# Recognition of a phage tail assembly chaperone by a minibinder

A lone tryptophan lies in a loop at this binding site, just before a short strand and among several tyrosines. The target is a tail assembly chaperone from an unclassified Caudoviricetes phage, possibly one domain of it, and its partner is an 85-residue minibinder.

Target sequence: MTGSKGKTDMKFYLTFGVQYPSVPHPTWAGADKDGWVAIEARDYDAARELAVAHFKTHWSMLYPAEHFPEEYNKRRFYPKGQLALLTAEGMEVKP

Starting binder: GPPRISPAARARLRVLVRELRRERARLTSASRGVLENAMRVYPGLDEPGDDADAGREPDPDSEENRPAVIAIDLLRRMLRAARRR

Predicted starting complex, target first:
Amino acid sequence: MTGSKGKTDMKFYLTFGVQYPSVPHPTWAGADKDGWVAIEARDYDAARELAVAHFKTHWSMLYPAEHFPEEYNKRRFYPKGQLALLTAEGMEVKP
Amino acid sequence: GPPRISPAARARLRVLVRELRRERARLTSASRGVLENAMRVYPGLDEPGDDADAGREPDPDSEENRPAVIAIDLLRRMLRAARRR
Repeated sequence: MTGSKGKTDMKFYLTFGVQYPSVPHPTWAGADKDGWVAIEARDYDAARELAVAHFKTHWSMLYPAEHFPEEYNKRRFYPKGQLALLTAEGMEVKP
Repeated sequence: GPPRISPAARARLRVLVRELRRERARLTSASRGVLENAMRVYPGLDEPGDDADAGREPDPDSEENRPAVIAIDLLRRMLRAARRR
């Protein structure tokens, strides 16, 4: 119940652009090719489980933060930035 | 239908997937997951093929190529990291 802590979690970036570059996302109006959903989880497998639980197969790529520098690639490639935060607690949509 | 990308982008992705598969033992679990997912969203990258266009620069201004240009950049970062291990 209290065995998992967010302080040791890793950050991942879930994107939609390969499958939904100009087609509306089938289940979430907030999905956008120009942004990403941040996922916090203890490892890649846990992050993927959250992506599948929330979006099923309706997502494109899932990148660990060490291969996706925030300052360069996120601003250049994803001008809308963070669309939501997804954790084991659920999804918090950016207002 | 399959994602629309230029022959140059497809060839670069195929080369990167091949090189990353050769370095698989040096990849982290996360990097292996990214590699597997790239093959899911771009079918056929793990099959033998002609890489003649791999030296050509994909058009970075083409909307069709933009997701592929991003993936190419990130797969290159993964490959560089694997080779440093």

All structures and outcomes here are computed, and none is confirmed by experiment. Each candidate is made from, and compared with, the best design so far, called the reference. Mutations always refer to the binder.

## 1. V34E and L74M

The binder with V34E and L74M is expected to bind less avidly than the reference. In helix 2, glutamate gives up valine's packing on target Y63 and hydrogen-bonds to target H67, which loses its bond to binder S31. In helix 3, methionine keeps target Y63 but trades F68 for H67. A charge may sit poorly among these rings, though the two mutations cannot be separated.

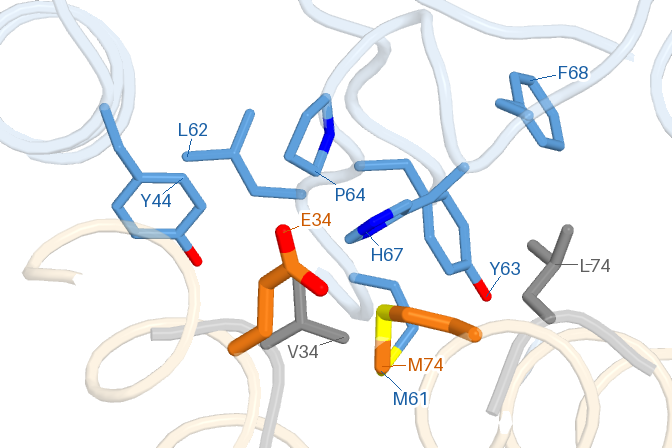
V34E and L74M near target Y44, Y63 and H67, with old side chains gray, new ones orange and target residues blue. Only one of the repeated predictions is pictured each time, with dashes for its possible hydrogen bonds; the text counts only contacts that most of the models share.

## 2. G33L

G33L modifies helix 2, and predicted affinity falls sharply. The glycine backbone hydrogen-bonds to target Y44, whereas the leucine variant has no reliable placement. So close an approach probably leaves little room for a side chain.

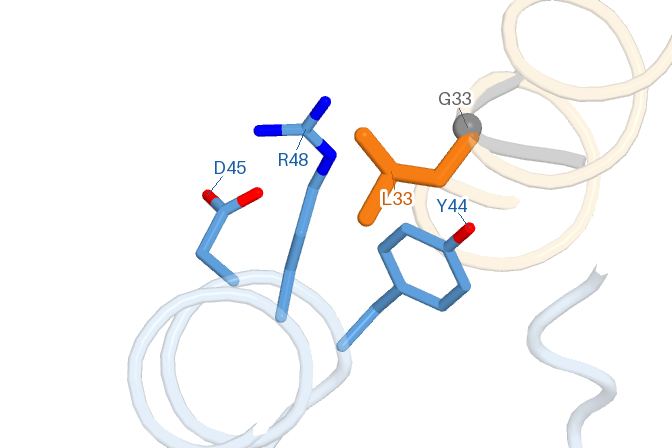
G33L overlaid on the reference pose, near target Y44, D45 and R48.

## 3. P67V

The computed effect of P67V is a reduction in binding. Valine in helix 3 touches target G17 and V18, just as proline does. Elsewhere, binder D61 gains a salt bridge to target R76, but helix 2 loses contacts with target Y63, P64 and H67. Proline may help position the binder as a whole.

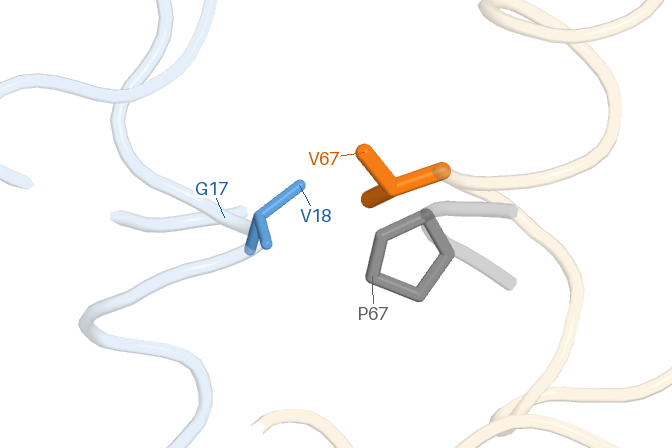
P67V beside target G17 and V18.

## 4. G33N and N37L

The variant with G33N and N37L is predicted to bind far less tightly than the reference, and the model cannot dock it with confidence. Binder N37, in helix 2, normally rests on target W59 and hydrogen-bonds to the backbone of S60. Leucine cannot make that side-chain bond, and asparagine adds bulk at position 33, so either could be responsible.

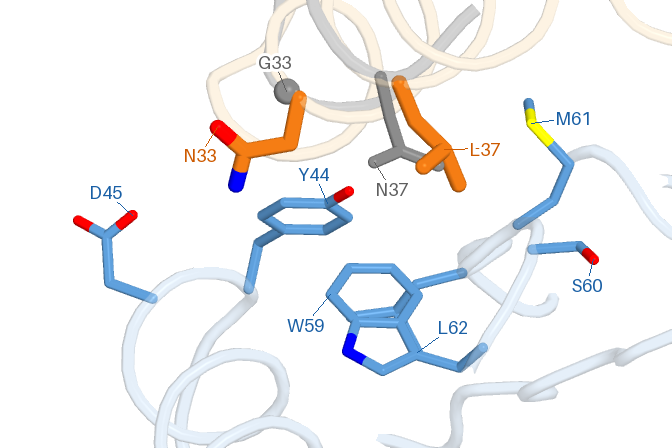
G33N and N37L overlaid on the reference pose, near target Y44, W59 and S60.

## 5. A71R

The binder with A71R is expected to bind far less avidly. Alanine in helix 3 only grazes target Y63, and with arginine no dependable complex emerges. Light contact here may signal a narrow gap that cannot hold a long, charged side chain.

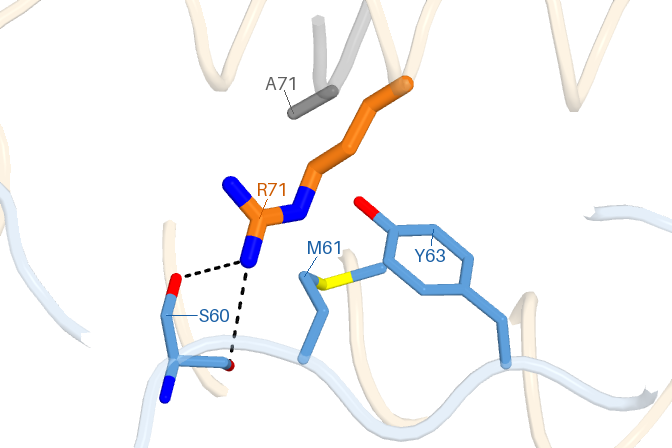
A71R near target S60, M61 and Y63.

## 6. N37F and R40E

With N37F and R40E, predicted affinity drops steeply, and the binding mode becomes uncertain. Both original helix 2 residues hydrogen-bond to the target backbone, N37 at S60 and R40 at W59 and S60. Glutamate might ease repulsion from target R48, but neither new side chain can donate to a backbone carbonyl.

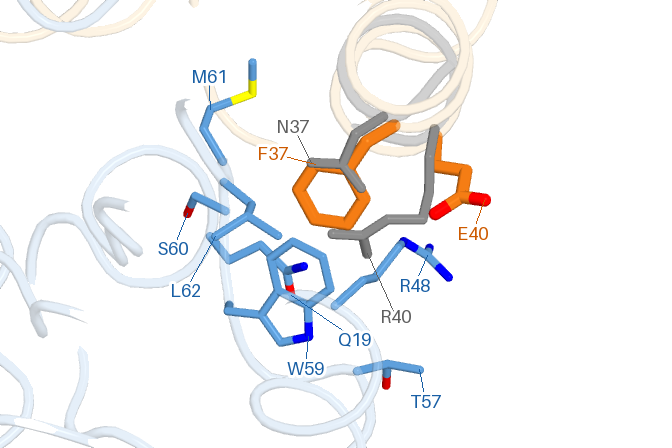
N37F and R40E near target R48, W59 and S60.

## 7. Y42F

The modelled effect of Y42F is about neutral, and the reference stays. Either ring in this binder loop lies against target V18, suggesting that the hydroxyl contributes little. A new contact between binder V69 and target F77 brings no clear advantage.

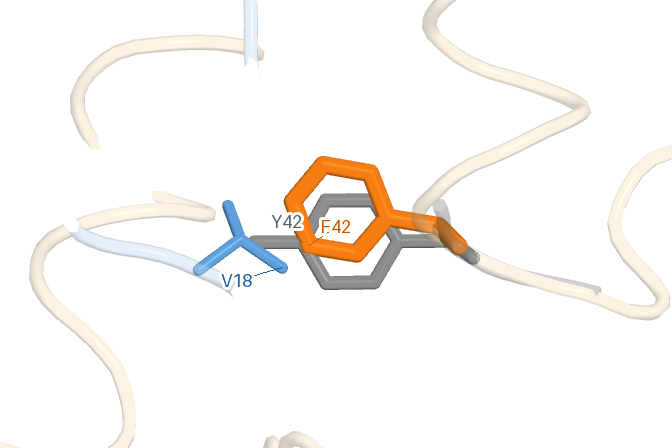
Y42F beside target V18.

## 8. V69P and I70P

The variant with V69P and I70P is predicted to bind more tightly, and it becomes the reference. Position 69, previously without a steady partner, now meets target F77, while position 70 keeps F77 and exchanges Y78 for Y63. The backbone of binder A71 gains a hydrogen bond to target Y63, although helix 2 loses its bonds to target Y44 and H67.

Proline rings stack well on aromatic faces and can be accommodated early in a helix, as here in helix 3. That may explain the gain, which belongs to the pair.

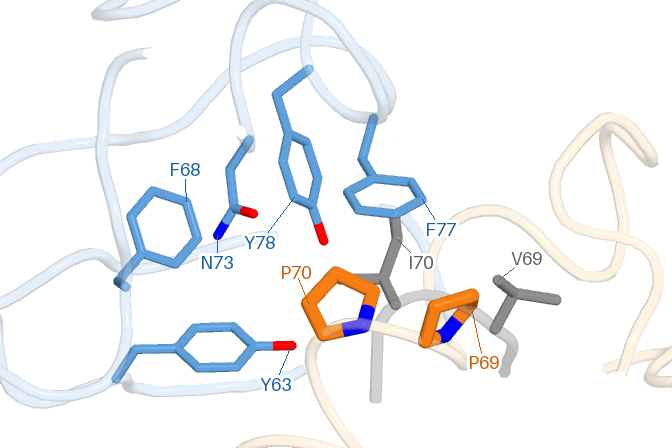
V69P and I70P near target Y63, F77 and Y78.

## 9. N37F and L74A

The binder with N37F and L74A is expected to bind far less avidly than the new reference, and its position is unresolved. One mutation replaces an amide bonded to the backbone of target S60. The other shortens a side chain resting on target Y63 and H67. This candidate alone cannot apportion the loss.

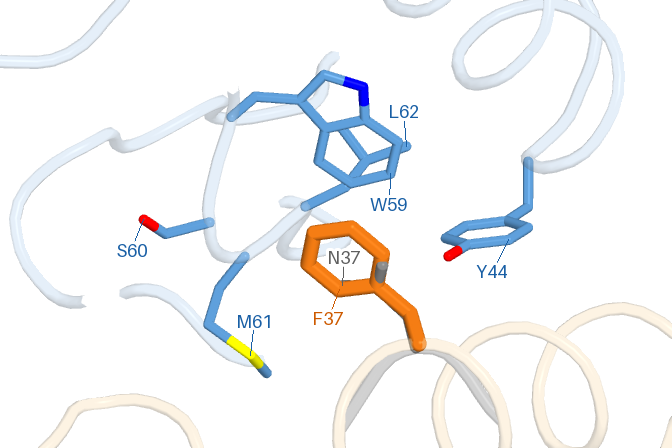
N37F overlaid on the reference pose, near target W59, S60 and M61.

## 10. P70S

P70S alters helix 3, and predicted affinity falls sharply. Proline lies against target Y63 and F77, whereas serine yields no trustworthy arrangement. Since isoleucine also supports a complex, the likely requirement is a nonpolar surface for the target's rings.

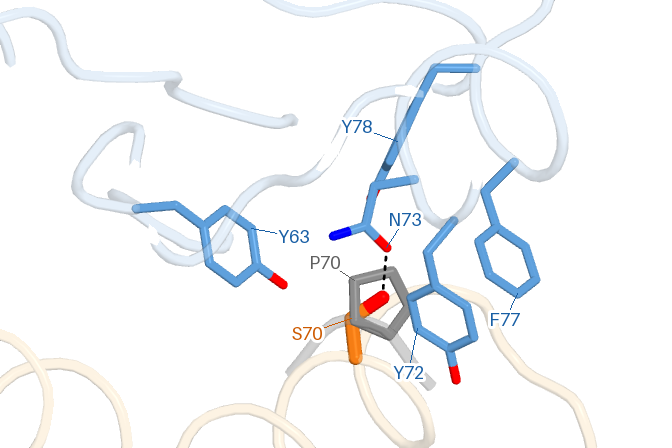
P70S near target Y63, F77 and Y78.

## 11. L74A

The computed effect of L74A is an improvement, and the mutation is carried forward. Alanine still reaches target Y63 and H67. Binder A30 and V34 regain target P64, and binder S31 recovers its hydrogen bond to target H67, though binder P70 leaves target Y63. The smaller side chain may let helix 2 settle closer. This result also points to N37F as the liability in candidate 9.

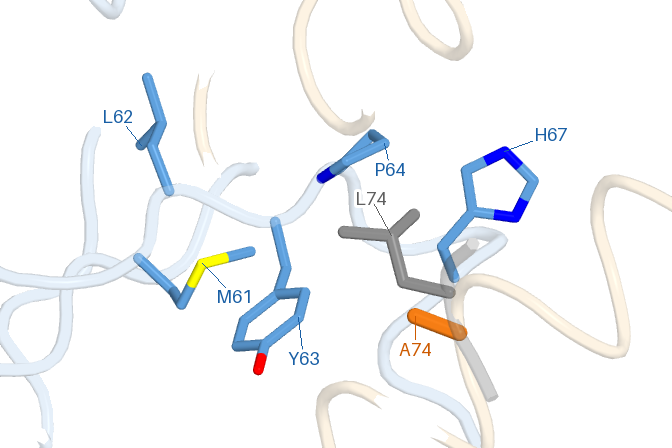
L74A near target Y63, P64 and H67.

## 12. T28V

Taken alone, T28V is predicted to weaken binding greatly, leaving no convincing complex. This loop threonine has no persistent target partner, so the contacts do not explain the result. Its hydroxyl might support the binder's own structure just before helix 2.

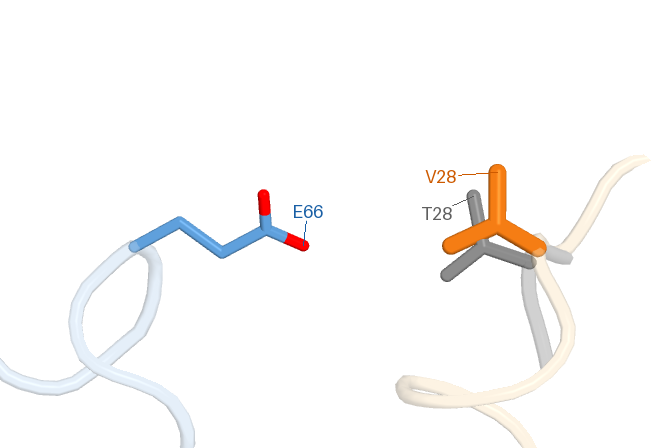
T28V overlaid on the reference pose, near target E66.

## 13. A30L

The binder with A30L is expected to bind far less avidly. Alanine in helix 2 fits against target Y44 and P64, but the leucine variant cannot be placed reliably. The space probably suits a methyl group and little more.

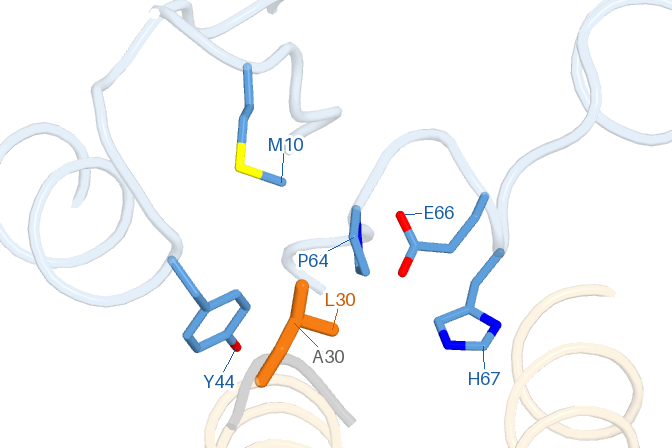
A30L near target Y44, P64 and H67.

## 14. Y42W

With Y42W, predicted affinity rises, and this candidate becomes the reference. Tryptophan keeps the loop's contact with target V18, and binder R66 regains a hydrogen bond to the backbone of target F77. The broader ring may cover the valine more fully than tyrosine or phenylalanine can.

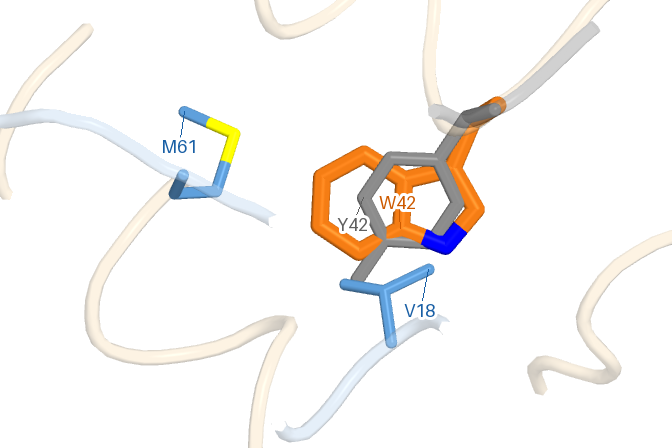
Y42W near target V18 and M61.

## 15. V34K and P69S

The modelled effect of V34K with P69S is a large reduction in binding, with no settled binding mode. Lysine puts a charge where valine meets target Y44 and P64, and serine removes the ring that meets target F77. Both sacrifice nonpolar contact, and their shares are unknown.

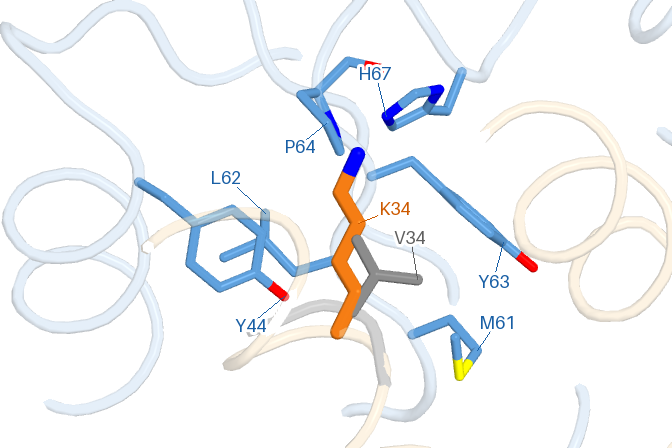
V34K overlaid on the reference pose, near target Y44, Y63 and P64.

## 16. R66S and A71Y

The variant with R66S and A71Y is predicted to bind far less tightly. Arginine in helix 3, despite its proximity to target K33, forms a salt bridge with target D34 and a hydrogen bond to the F77 backbone. Serine keeps neither. Tyrosine at position 71 reaches target V18 and M61, but the backbone bond to Y63 disappears, as does the bond from binder N37 to target L62. Lost polar anchoring, crowding or both could be responsible.

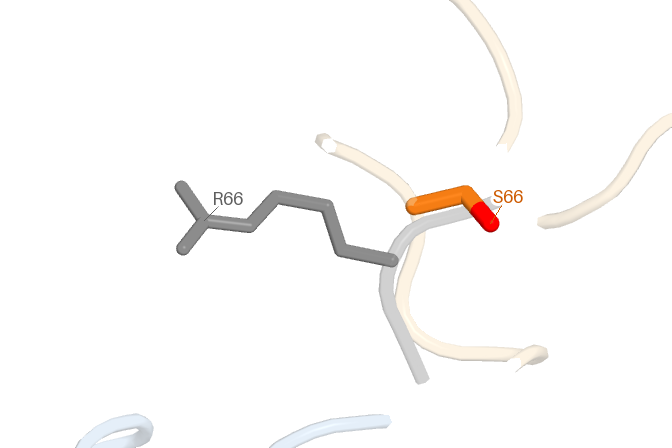
R66S, with the earlier binder overlaid on the new pose and no target residue close enough to draw.

## 17. W42I

The binder with W42I is expected to bind far less avidly. Isoleucine makes no lasting target contact, whereas all three aromatic residues reach target V18. Hydrophobicity alone seems insufficient without the reach of a ring.

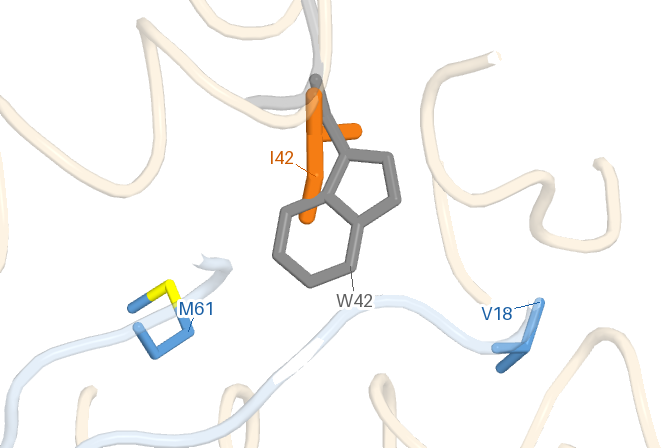
W42I near target V18 and M61.

## 18. N37F and P60S

When N37F and P60S are introduced, predicted affinity falls steeply and the docking becomes uncertain. In the reference, binder N37 hydrogen-bonds to the backbone of target S60 and L62 and touches M61, while loop residue P60 merely brushes target R76 and F77. Every candidate with N37F fares badly, which makes it the likelier cause, though P60S may contribute.

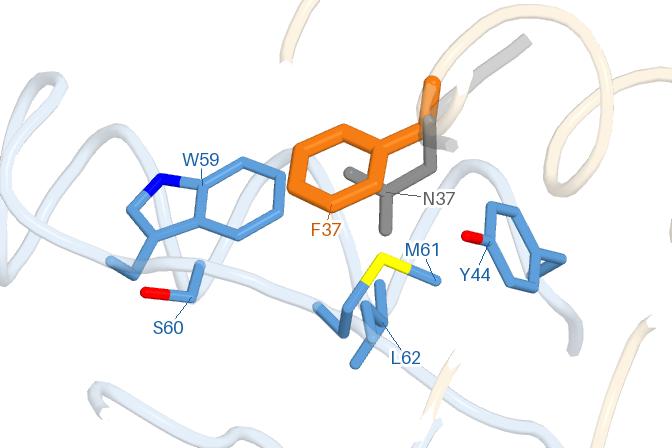
N37F overlaid on the reference pose, near target S60, M61 and L62.

## What the target asks of a binder

The best design is candidate 14, which carries Y42W, V69P, I70P and L74A. It is predicted to bind far better than the starting binder, through a confidently modelled interface.

Final binder: GPPRISPAARARLRVLVRELRRERARLTSASRGVLENAMRVWPGLDEPGDDADAGREPDPDSEENRPAPPAIDALRRMLRAARRR

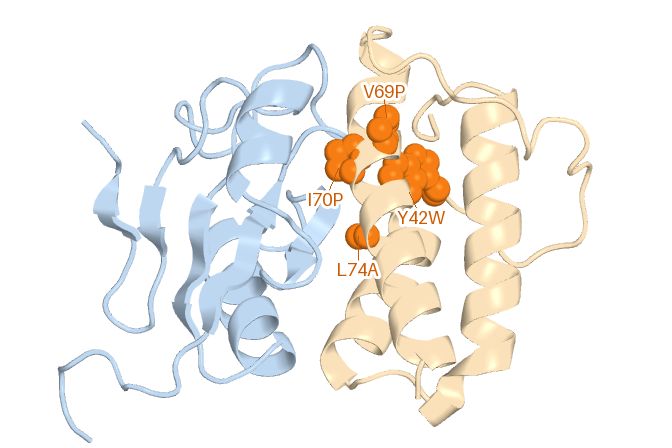
The final complex, with the target pale blue, the binder pale orange and side chains that differ from the start as orange spheres.

The predictions favor compact residues against the target's Y44, Y63, P64 and H67: alanine at binder positions 30, 71 and 74, glycine at 33 and valine at 34. They favor proline at 67 against target G17 and V18, and the proline pair at 69 and 70 against target F77. Binder position 42 does best with an aromatic ring over target V18, preferably tryptophan.

The predictions also favor keeping binder N37 for the target's strand backbone and, less certainly, R40 beside target W59 and R66 opposite target D34, although none of these is mutated alone. They disfavor added bulk at binder positions 30, 33 and 71, serine at 70, isoleucine at 42, valine at 28 and, probably, a charge at 34.